Biochemist: The target is an AMP-binding enzyme from Nocardia, possibly just one domain of it.

Target sequence: MAWTKSGELEYLGRTDFQVKLRGLRIELGEIEAALSAQPGVAQSVVVVRSDLHAGDQLVGYVVAGSDASVDVAAVRAGLSAVLPGYMVPAAIVV

Starting minibinder: SPLTLREIADRAFSRYFDFIEILRRASETRPVYEVRARSRETGRVQDGVLLLNLRRGIVTATFIAEQDGRGISVRITFPADDPDRPTVEMRESQ

Predicted complex (target, then binder):
């Protein structure tokens, strides 16, 4: 699917999306894959959001599957089991 | 030409938000955007993400944000060739 012009995203291909956060190179796609593997998660998006007190932070947004519920604490625990600590989002929003 | 992101936002979300402003692209490969929106019901402005998906001729547009510690989401689904007949789902979570 291609969206055109005036603030639209055009699909150009698949690449991992890297950001630098406090000197660390972070692959947002790895975090998103780990989130999407958690029970009840249909889709996920990870972004960097500025926080007045803590600076830049990772935030995970989660779309729950149909008739599913998502337990944020369980998701965070699942991420911690497979990701380095610096890659675990500070906030997970459902 | 295909619908623009603004046209989708105006058609799908204008009943629920005074505006949805696209801040930046949140993925290089997926139609996901960081957005800012003001709720018609509460007048509050919140940052979040907008996810678009096209599957089998059906567009799904999902807005997710956090407001006062709660997750909120609005999902609008419509045929790509008939965007004037959306189906709307709204959720809140803690």
């Amino acid at each position: 699917m291609a969206w055109t012009k005036s603030g639209e995203l055009e699909y150009l291909g698949r690449t991992d999306f890297q950001v630098k956060l406090r000197g660390l190179r972070i692959e947002l796609g790895e975090i998103e894959a780990a989130l999407s593997a958690q029970p009840g998660v249909a889709q996920s998006v990870v972004v960097v959001r500025s926080d007045l007190h803590a600076g830049d932070q990772l935030v995970g947004y989660v779309v729950a599957g149909s008739d599913a519920s998502v337990d944020v604490a369980a998701v965070r625990a699942g991420l911690s089991a497979v990701l380095p600590g610096y890659m675990v989002p500070a906030a997970i929003v459902v | 030409s295909p619908l623009t992101l603004r046209e989708i936002a105006d058609r799908a979300f204008s009943r629920y938000f005074d505006f949805i402003e696209i801040l930046r692209r949140a993925s290089e490969t997926r139609p996901v955007y960081e957005v800012r929106a003001r709720s018609r019901e509460t007048g509050r402005v919140q940052d979040g993400v907008l996810l678009l998906n096209l599957r089998r001729g059906i567009v799904t547009a999902t807005f997710i944000a956090e407001q006062d510690g709660r997750g909120i989401s609005v999902r609008i689904t419509f045929p790509a060739d008939d965007p004037d007949r959306p189906t709307v789902e709204m959720r809140e979570s803690q």

Structural biologist: All the structures and binding effects we discuss are inferred by computation, not observed.

Biochemist: Briefly, what does the binder substitution Pro31Glu do to binding?

Structural biologist: It is predicted to improve it, so this design becomes the running best. The proline, in a binder loop, rests against the target's Leu9 and Tyr11, whereas glutamate finds no lasting partner. The contacts don't explain the gain.

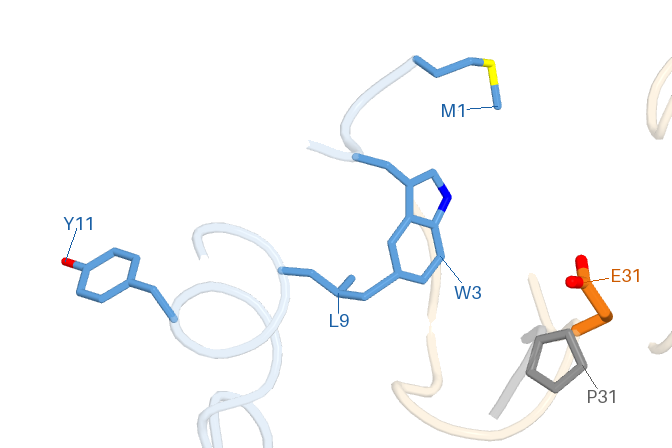
Pro31Glu near the target's Trp3, Leu9 and Tyr11, with the old side chain gray, the new one orange and target residues blue. Here and below, any dashes link polar atoms that lie close in one sampled model; some don't hold up in repeat predictions, and the text doesn't count them.

Biochemist: How does a variant with Ile64Val and Ser93Asp fare against the running best?

Structural biologist: Far worse in the prediction, with no reliable binding arrangement, so both are dropped. Ile64, on the binder's fourth strand, lies against the target's Tyr61 and Val63, and Ser93, on the sixth, hydrogen-bonds to the backbone of target Val94. Valine may leave a gap, or aspartate may bring an unwelcome charge; this step can't separate them.

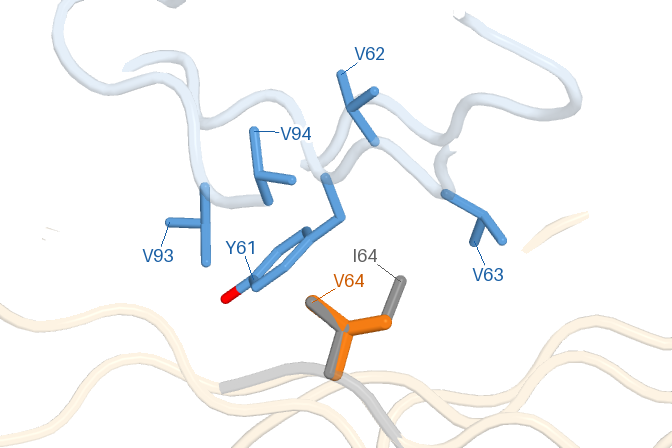
Ile64Val with the target's Tyr61, Val63, Val93 and Val94.

Biochemist: Gain, loss or no change from Arg55Glu with Arg75Tyr?

Structural biologist: A predicted gain, and both are carried forward. Binder position 55 has no stable contact either way. On the fifth strand, Arg75 only grazes the target's Ser66, while tyrosine settles against target Val63. The binder shifts, and its Ile64 now reaches the target's Val93 and Val94. Better cover of these nonpolar residues is a plausible cause, though neither substitution is tested alone.

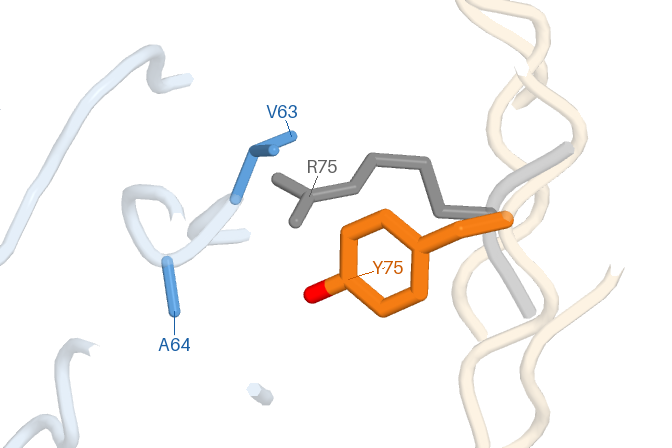
Arg75Tyr by the target's Val63 and Ala64, with the old binder overlaid on the new pose.

Biochemist: How would you describe the impact of Val32Met?

Structural biologist: Negative, by the prediction, so valine stays. Both side chains touch target Val45 from the binder's second strand. But nearby binder Arg30 loses its salt bridge to target Glu32 and its hydrogen bond to the backbone of target Ser44. The longer methionine may disturb that anchor, and a new contact between binder Arg6 and target Gly7 evidently doesn't compensate.

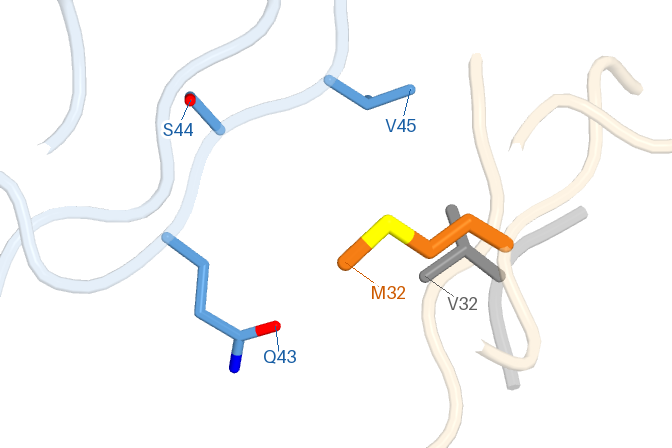
Val32Met beside the target's Gln43, Ser44 and Val45.

Biochemist: And Leu51Phe, in short?

Structural biologist: It improves modelled binding and joins the running best. Leucine, on the binder's third strand, contacts the target's Gln43, Val45 and Val63. Phenylalanine keeps those and adds Ser44 and Tyr61 as the binder repositions. The broad, flat ring probably covers this largely nonpolar strand surface more completely.

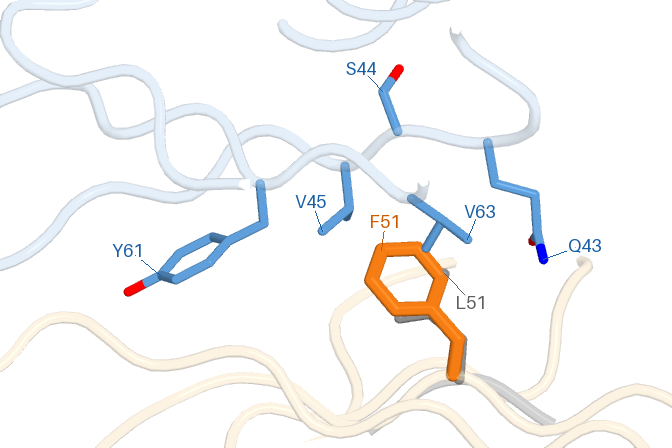
Leu51Phe among the target's Gln43, Ser44, Val45, Tyr61 and Val63.

Biochemist: The next step combines Glu28Arg, Asp47Glu, Asn53Tyr and Thr62Val. How does it compare?

Structural biologist: It is predicted to fare better, and all four are kept. In a shifted pose, binder Tyr53 leans on target Gln43, which asparagine only brushes. Loop position 28 stays on target Phe17, and strand position 62 stays on target Val63, now without a polar hydroxyl. Position 47 trades a faint contact with target Arg49 for one with Tyr61. Fuller packing may help, but no single substitution can take the credit.

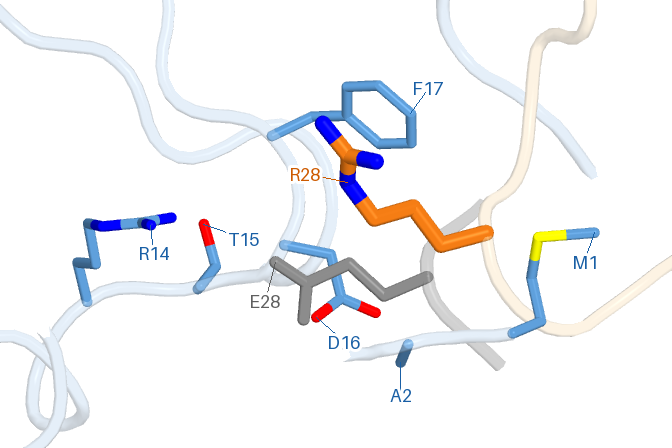
Glu28Arg near the target's Arg14, Asp16 and Phe17.

Biochemist: Do Ser27Gly, Glu47Asp, Phe51Leu and Ile64Phe bring a gain, a loss or no change?

Structural biologist: A large computed loss, and none is retained. Binder Leu51 holds only target Val45, and Phe64 loses target Val63. Gly27 gives up a light touch on target Phe17, while Asp47 drifts back toward target Arg49. The binder moves and picks up contacts elsewhere, but its Arg30 salt bridge breaks, its Glu34 leaves target Val47 and its Val49 leaves target Val45. The central packing seems to matter more than the additions.

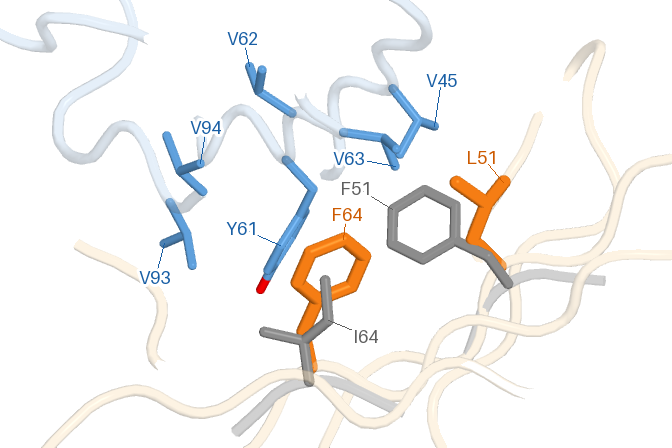
Ile64Phe and Phe51Leu with the target's Val45, Tyr61, Val63 and Val93, the old binder overlaid on the new pose.

Biochemist: What is the impact of Arg30His with Glu47Met?

Structural biologist: Most likely negative, according to the prediction, so the running best stands. From its binder loop, Arg30 pairs with target Glu32 and hydrogen-bonds to target Gln43 and the Ser44 backbone. Histidine, shorter and mostly uncharged, merely skims Gln43. Binder Met47 makes only glancing contact with the target's Arg49 and Asp51. I suspect the lost arginine network, though both positions change.

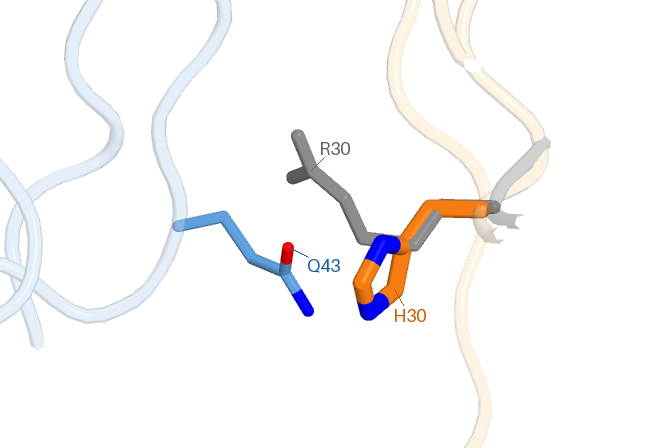
Arg30His beside the target's Gln43, with the old binder overlaid on the new pose.

Biochemist: In brief, what does Ser93Glu do?

Structural biologist: It has essentially no predicted effect, and serine stays. The hydrogen bond to the target's Val94 backbone gives way to weak contacts with its Val72 and Val94. As the binder moves, its Ile22 meets target Trp3 and its Glu34 forms a salt bridge with target Arg14. These may offset the loss, or the serine's bond may contribute little.

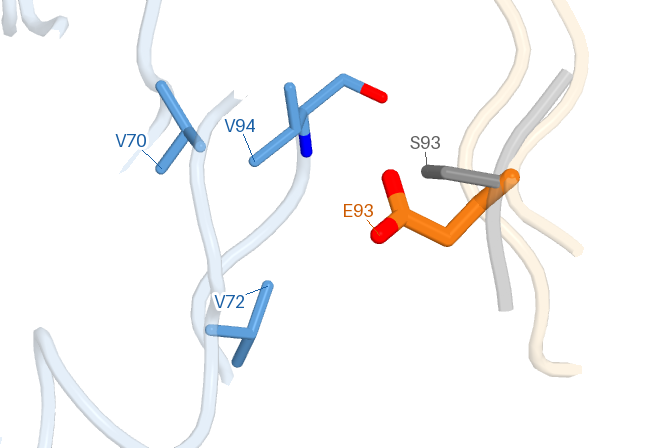
Ser93Glu near the target's Val70, Val72 and Val94, with the old binder overlaid on the new pose.

Biochemist: Could you describe how Val49Met, Phe51Leu, Arg91Val and Ser93Tyr fare together?

Structural biologist: Far worse, as modelled, and they are discarded. Binder Met49 keeps target Tyr61 but loses Val45, and Leu51 retains only target Val63. Binder Val91 gives up arginine's slight contacts, while Tyr93 swaps the hydrogen bond for packing on the target's Val93 and Val94. In the altered pose, binder Glu34 also leaves target Val47, and binder Ile64 leaves target Val63. Extra packing at the edge apparently can't rescue a thinned center.

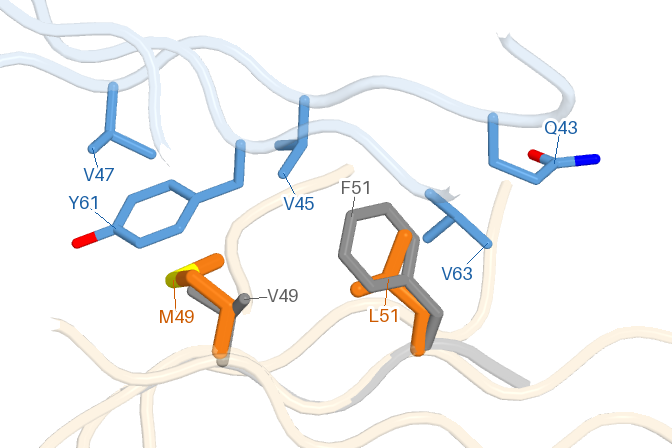
Phe51Leu and Val49Met with the target's Val45, Tyr61 and Val63, the old binder overlaid on the new pose.

Biochemist: Gain, loss or neither for Phe51Leu with Tyr75Arg?

Structural biologist: A predicted loss, so both rings stay. Binder Leu51 keeps the target's Gln43 and Val63 but misses Ser44, Val45 and Tyr61. Binder Arg75 preserves the hydrogen bond that tyrosine makes to the target's Ala64 backbone, but not the packing on Val63. That suggests the aromatic surfaces matter, though their shares are unknown.

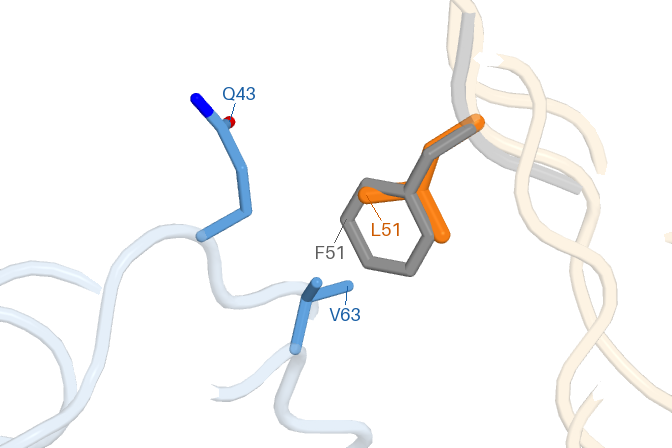
Phe51Leu by the target's Gln43 and Val63, with the old binder overlaid on the new pose.

Biochemist: How would you rate the impact of Arg30Glu?

Structural biologist: Negative in the computation, and arginine is retained. The salt bridge and hydrogen bonds vanish, the binder shifts, and glutamate has no stable partner. It can't donate those hydrogen bonds, and its charge would repel target Glu32. As a lone substitution, it directly supports arginine's role here.

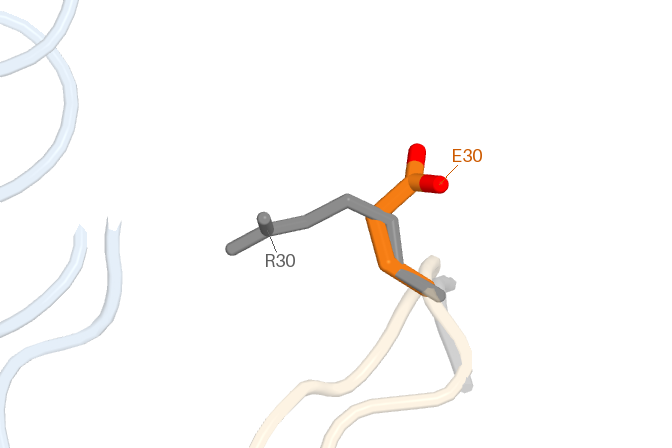
Arg30Glu with the old binder overlaid on the new pose and no target residue near enough to draw.

Biochemist: Briefly, Ile64Pro with Arg91Trp?

Structural biologist: They greatly impair predicted binding and are dropped. Binder Ile64 spans the target's Tyr61, Val63, Val93 and Val94; proline reaches only Val93. Binder Trp91 finds no lasting contact. The binder's Val62 moves from target Val63 to Tyr61, and its Glu66 leaves target Val93. Proline lacks the backbone NH used in strand pairing, so it may distort this strand, though tryptophan could contribute too.

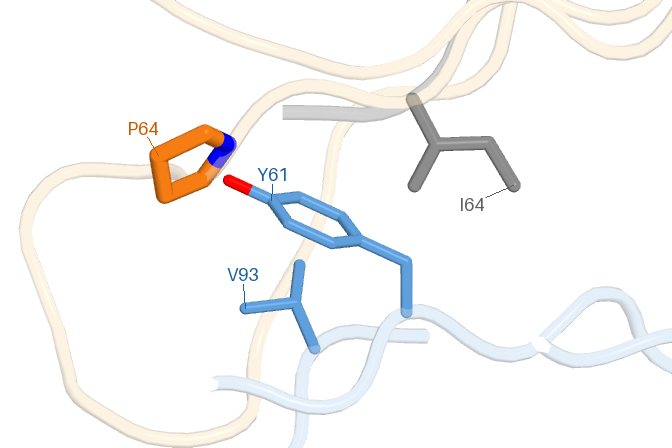
Ile64Pro with the target's Tyr61 and Val93, the old binder overlaid on the new pose.

Biochemist: How does the variant with Arg28Ala, Glu47Asp, Phe51Leu and Tyr53Ser do?

Structural biologist: It is expected to bind less well, so the running best is unchanged. Binder Ala28 still touches target Phe17, and Asp47 remains marginal. Binder Leu51 again covers only the target's Gln43 and Val63, while Ser53 is left without tyrosine's contact on Gln43. Shrinking these neighboring rings is the likeliest cause.

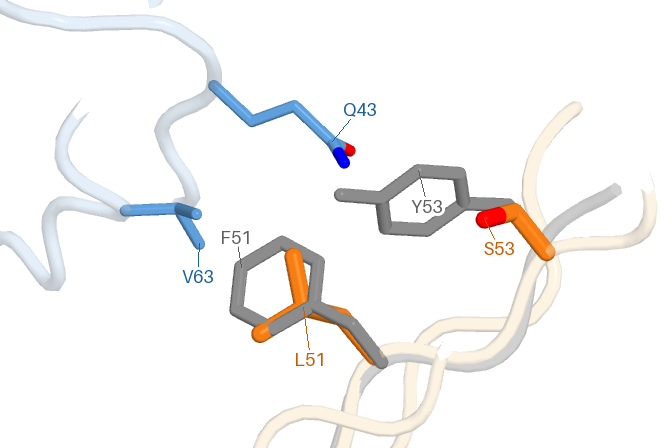
Phe51Leu and Tyr53Ser with the target's Gln43 and Val63, the old binder overlaid on the new pose.

Biochemist: Is it gain, loss or no change with Val32Ala, Glu47Arg, Val62Pro and Ile72Phe?

Structural biologist: A modelled loss, and none goes forward. Binder Ala32 hardly reaches target Val45. Binder Arg47 gains a salt bridge with target Asp51 but lies against the like-charged Arg49. Binder Pro62 still meets target Val63, and position 72 stays at the fringe of target Val94. The binder shifts, its Ile22 meets target Trp3, and its Arg30 salt bridge is lost. Looser packing, repulsion and that broken bridge could all contribute.

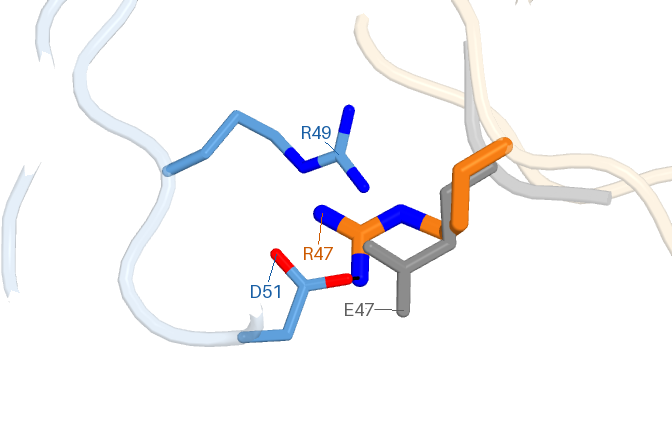
Glu47Arg with the target's Arg49 and Asp51, the old binder overlaid on the new pose.

Biochemist: What impact do Glu34Asp and Phe51Glu have?

Structural biologist: Strongly negative in the prediction, which finds no dependable pose, so neither is kept. Binder Glu34 rests on target Val47, and aspartate may be too short for that. Glutamate at binder position 51 would replace the ring with a charge against the target's Val45, Tyr61 and Val63. Burying that charge is probably the greater problem, but it isn't tested separately.

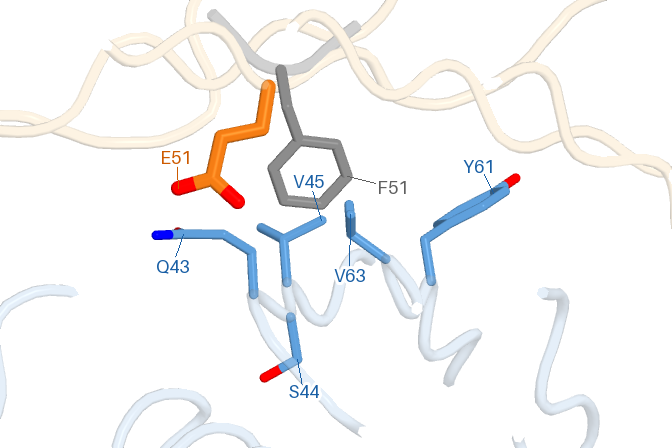
Phe51Glu with the target's Gln43, Val45, Tyr61 and Val63, the variant overlaid on the earlier design's pose.

Biochemist: In short, what do Arg28Tyr, Val49Lys, Phe51Trp and Ile64Tyr do?

Structural biologist: They severely impair computed binding and are set aside. No trustworthy arrangement emerges, so the new contacts are unknown. Binder Tyr28 replaces the arginine on target Phe17, and Lys49 would put a charge where valine meets the target's Val45 and Tyr61. Binder Trp51 and Tyr64 might overcrowd the surface around target Val63.

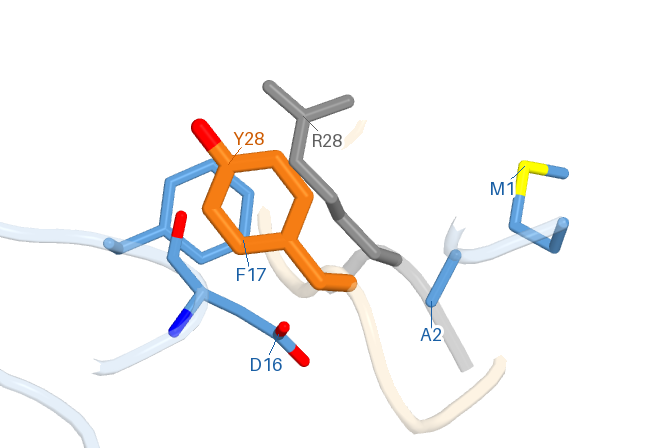
Arg28Tyr near the target's Asp16 and Phe17, with the variant overlaid on the earlier design's pose.

Biochemist: Which design is best overall?

Structural biologist: The one carrying Glu28Arg, Pro31Glu, Asp47Glu, Leu51Phe, Asn53Tyr, Arg55Glu, Thr62Val and Arg75Tyr. It is predicted to bind far better than the start, with a confidently modelled interface.

Final sequence: SPLTLREIADRAFSRYFDFIEILRRASRTREVYEVRARSRETGRVQEGVLFLYLERGIVTAVFIAEQDGRGISVYITFPADDPDRPTVEMRESQ

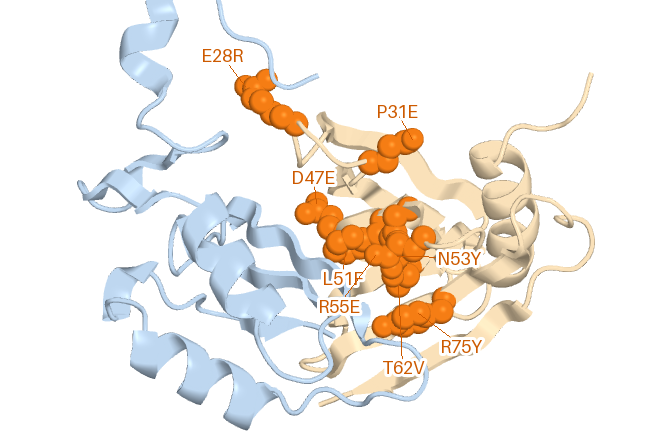
The final complex, with the target pale blue, the binder pale orange and side chains that differ from the start as orange spheres.

Biochemist: So what does this target want from a binder?

Structural biologist: The predictions favor closely fitted nonpolar side chains across the target's Val45, Tyr61, Val63 and Val93. On the binder, that means phenylalanine at 51, valine at 32, 49 and 62, and isoleucine at 64, flanked by Tyr53 on target Gln43 and Tyr75 on target Val63. They also favor arginine at binder position 30, tying together the target's Glu32, Gln43 and Ser44 backbone. Phe51, Val32 and Arg30 have support from single substitutions; the others rest on combined steps.

At the edges, the binder's Arg28, Glu34 and Glu66 lie on the target's Phe17, Val47 and Val93, respectively. Binder position 93 accepts serine or glutamate, and 31 does better with glutamate than proline. The predictions argue against replacing Arg30, shrinking Phe51 or lengthening Val32 to methionine. More tentatively, they disfavor charges on the nonpolar center, proline in the contacting strands, and any size change at binder position 64.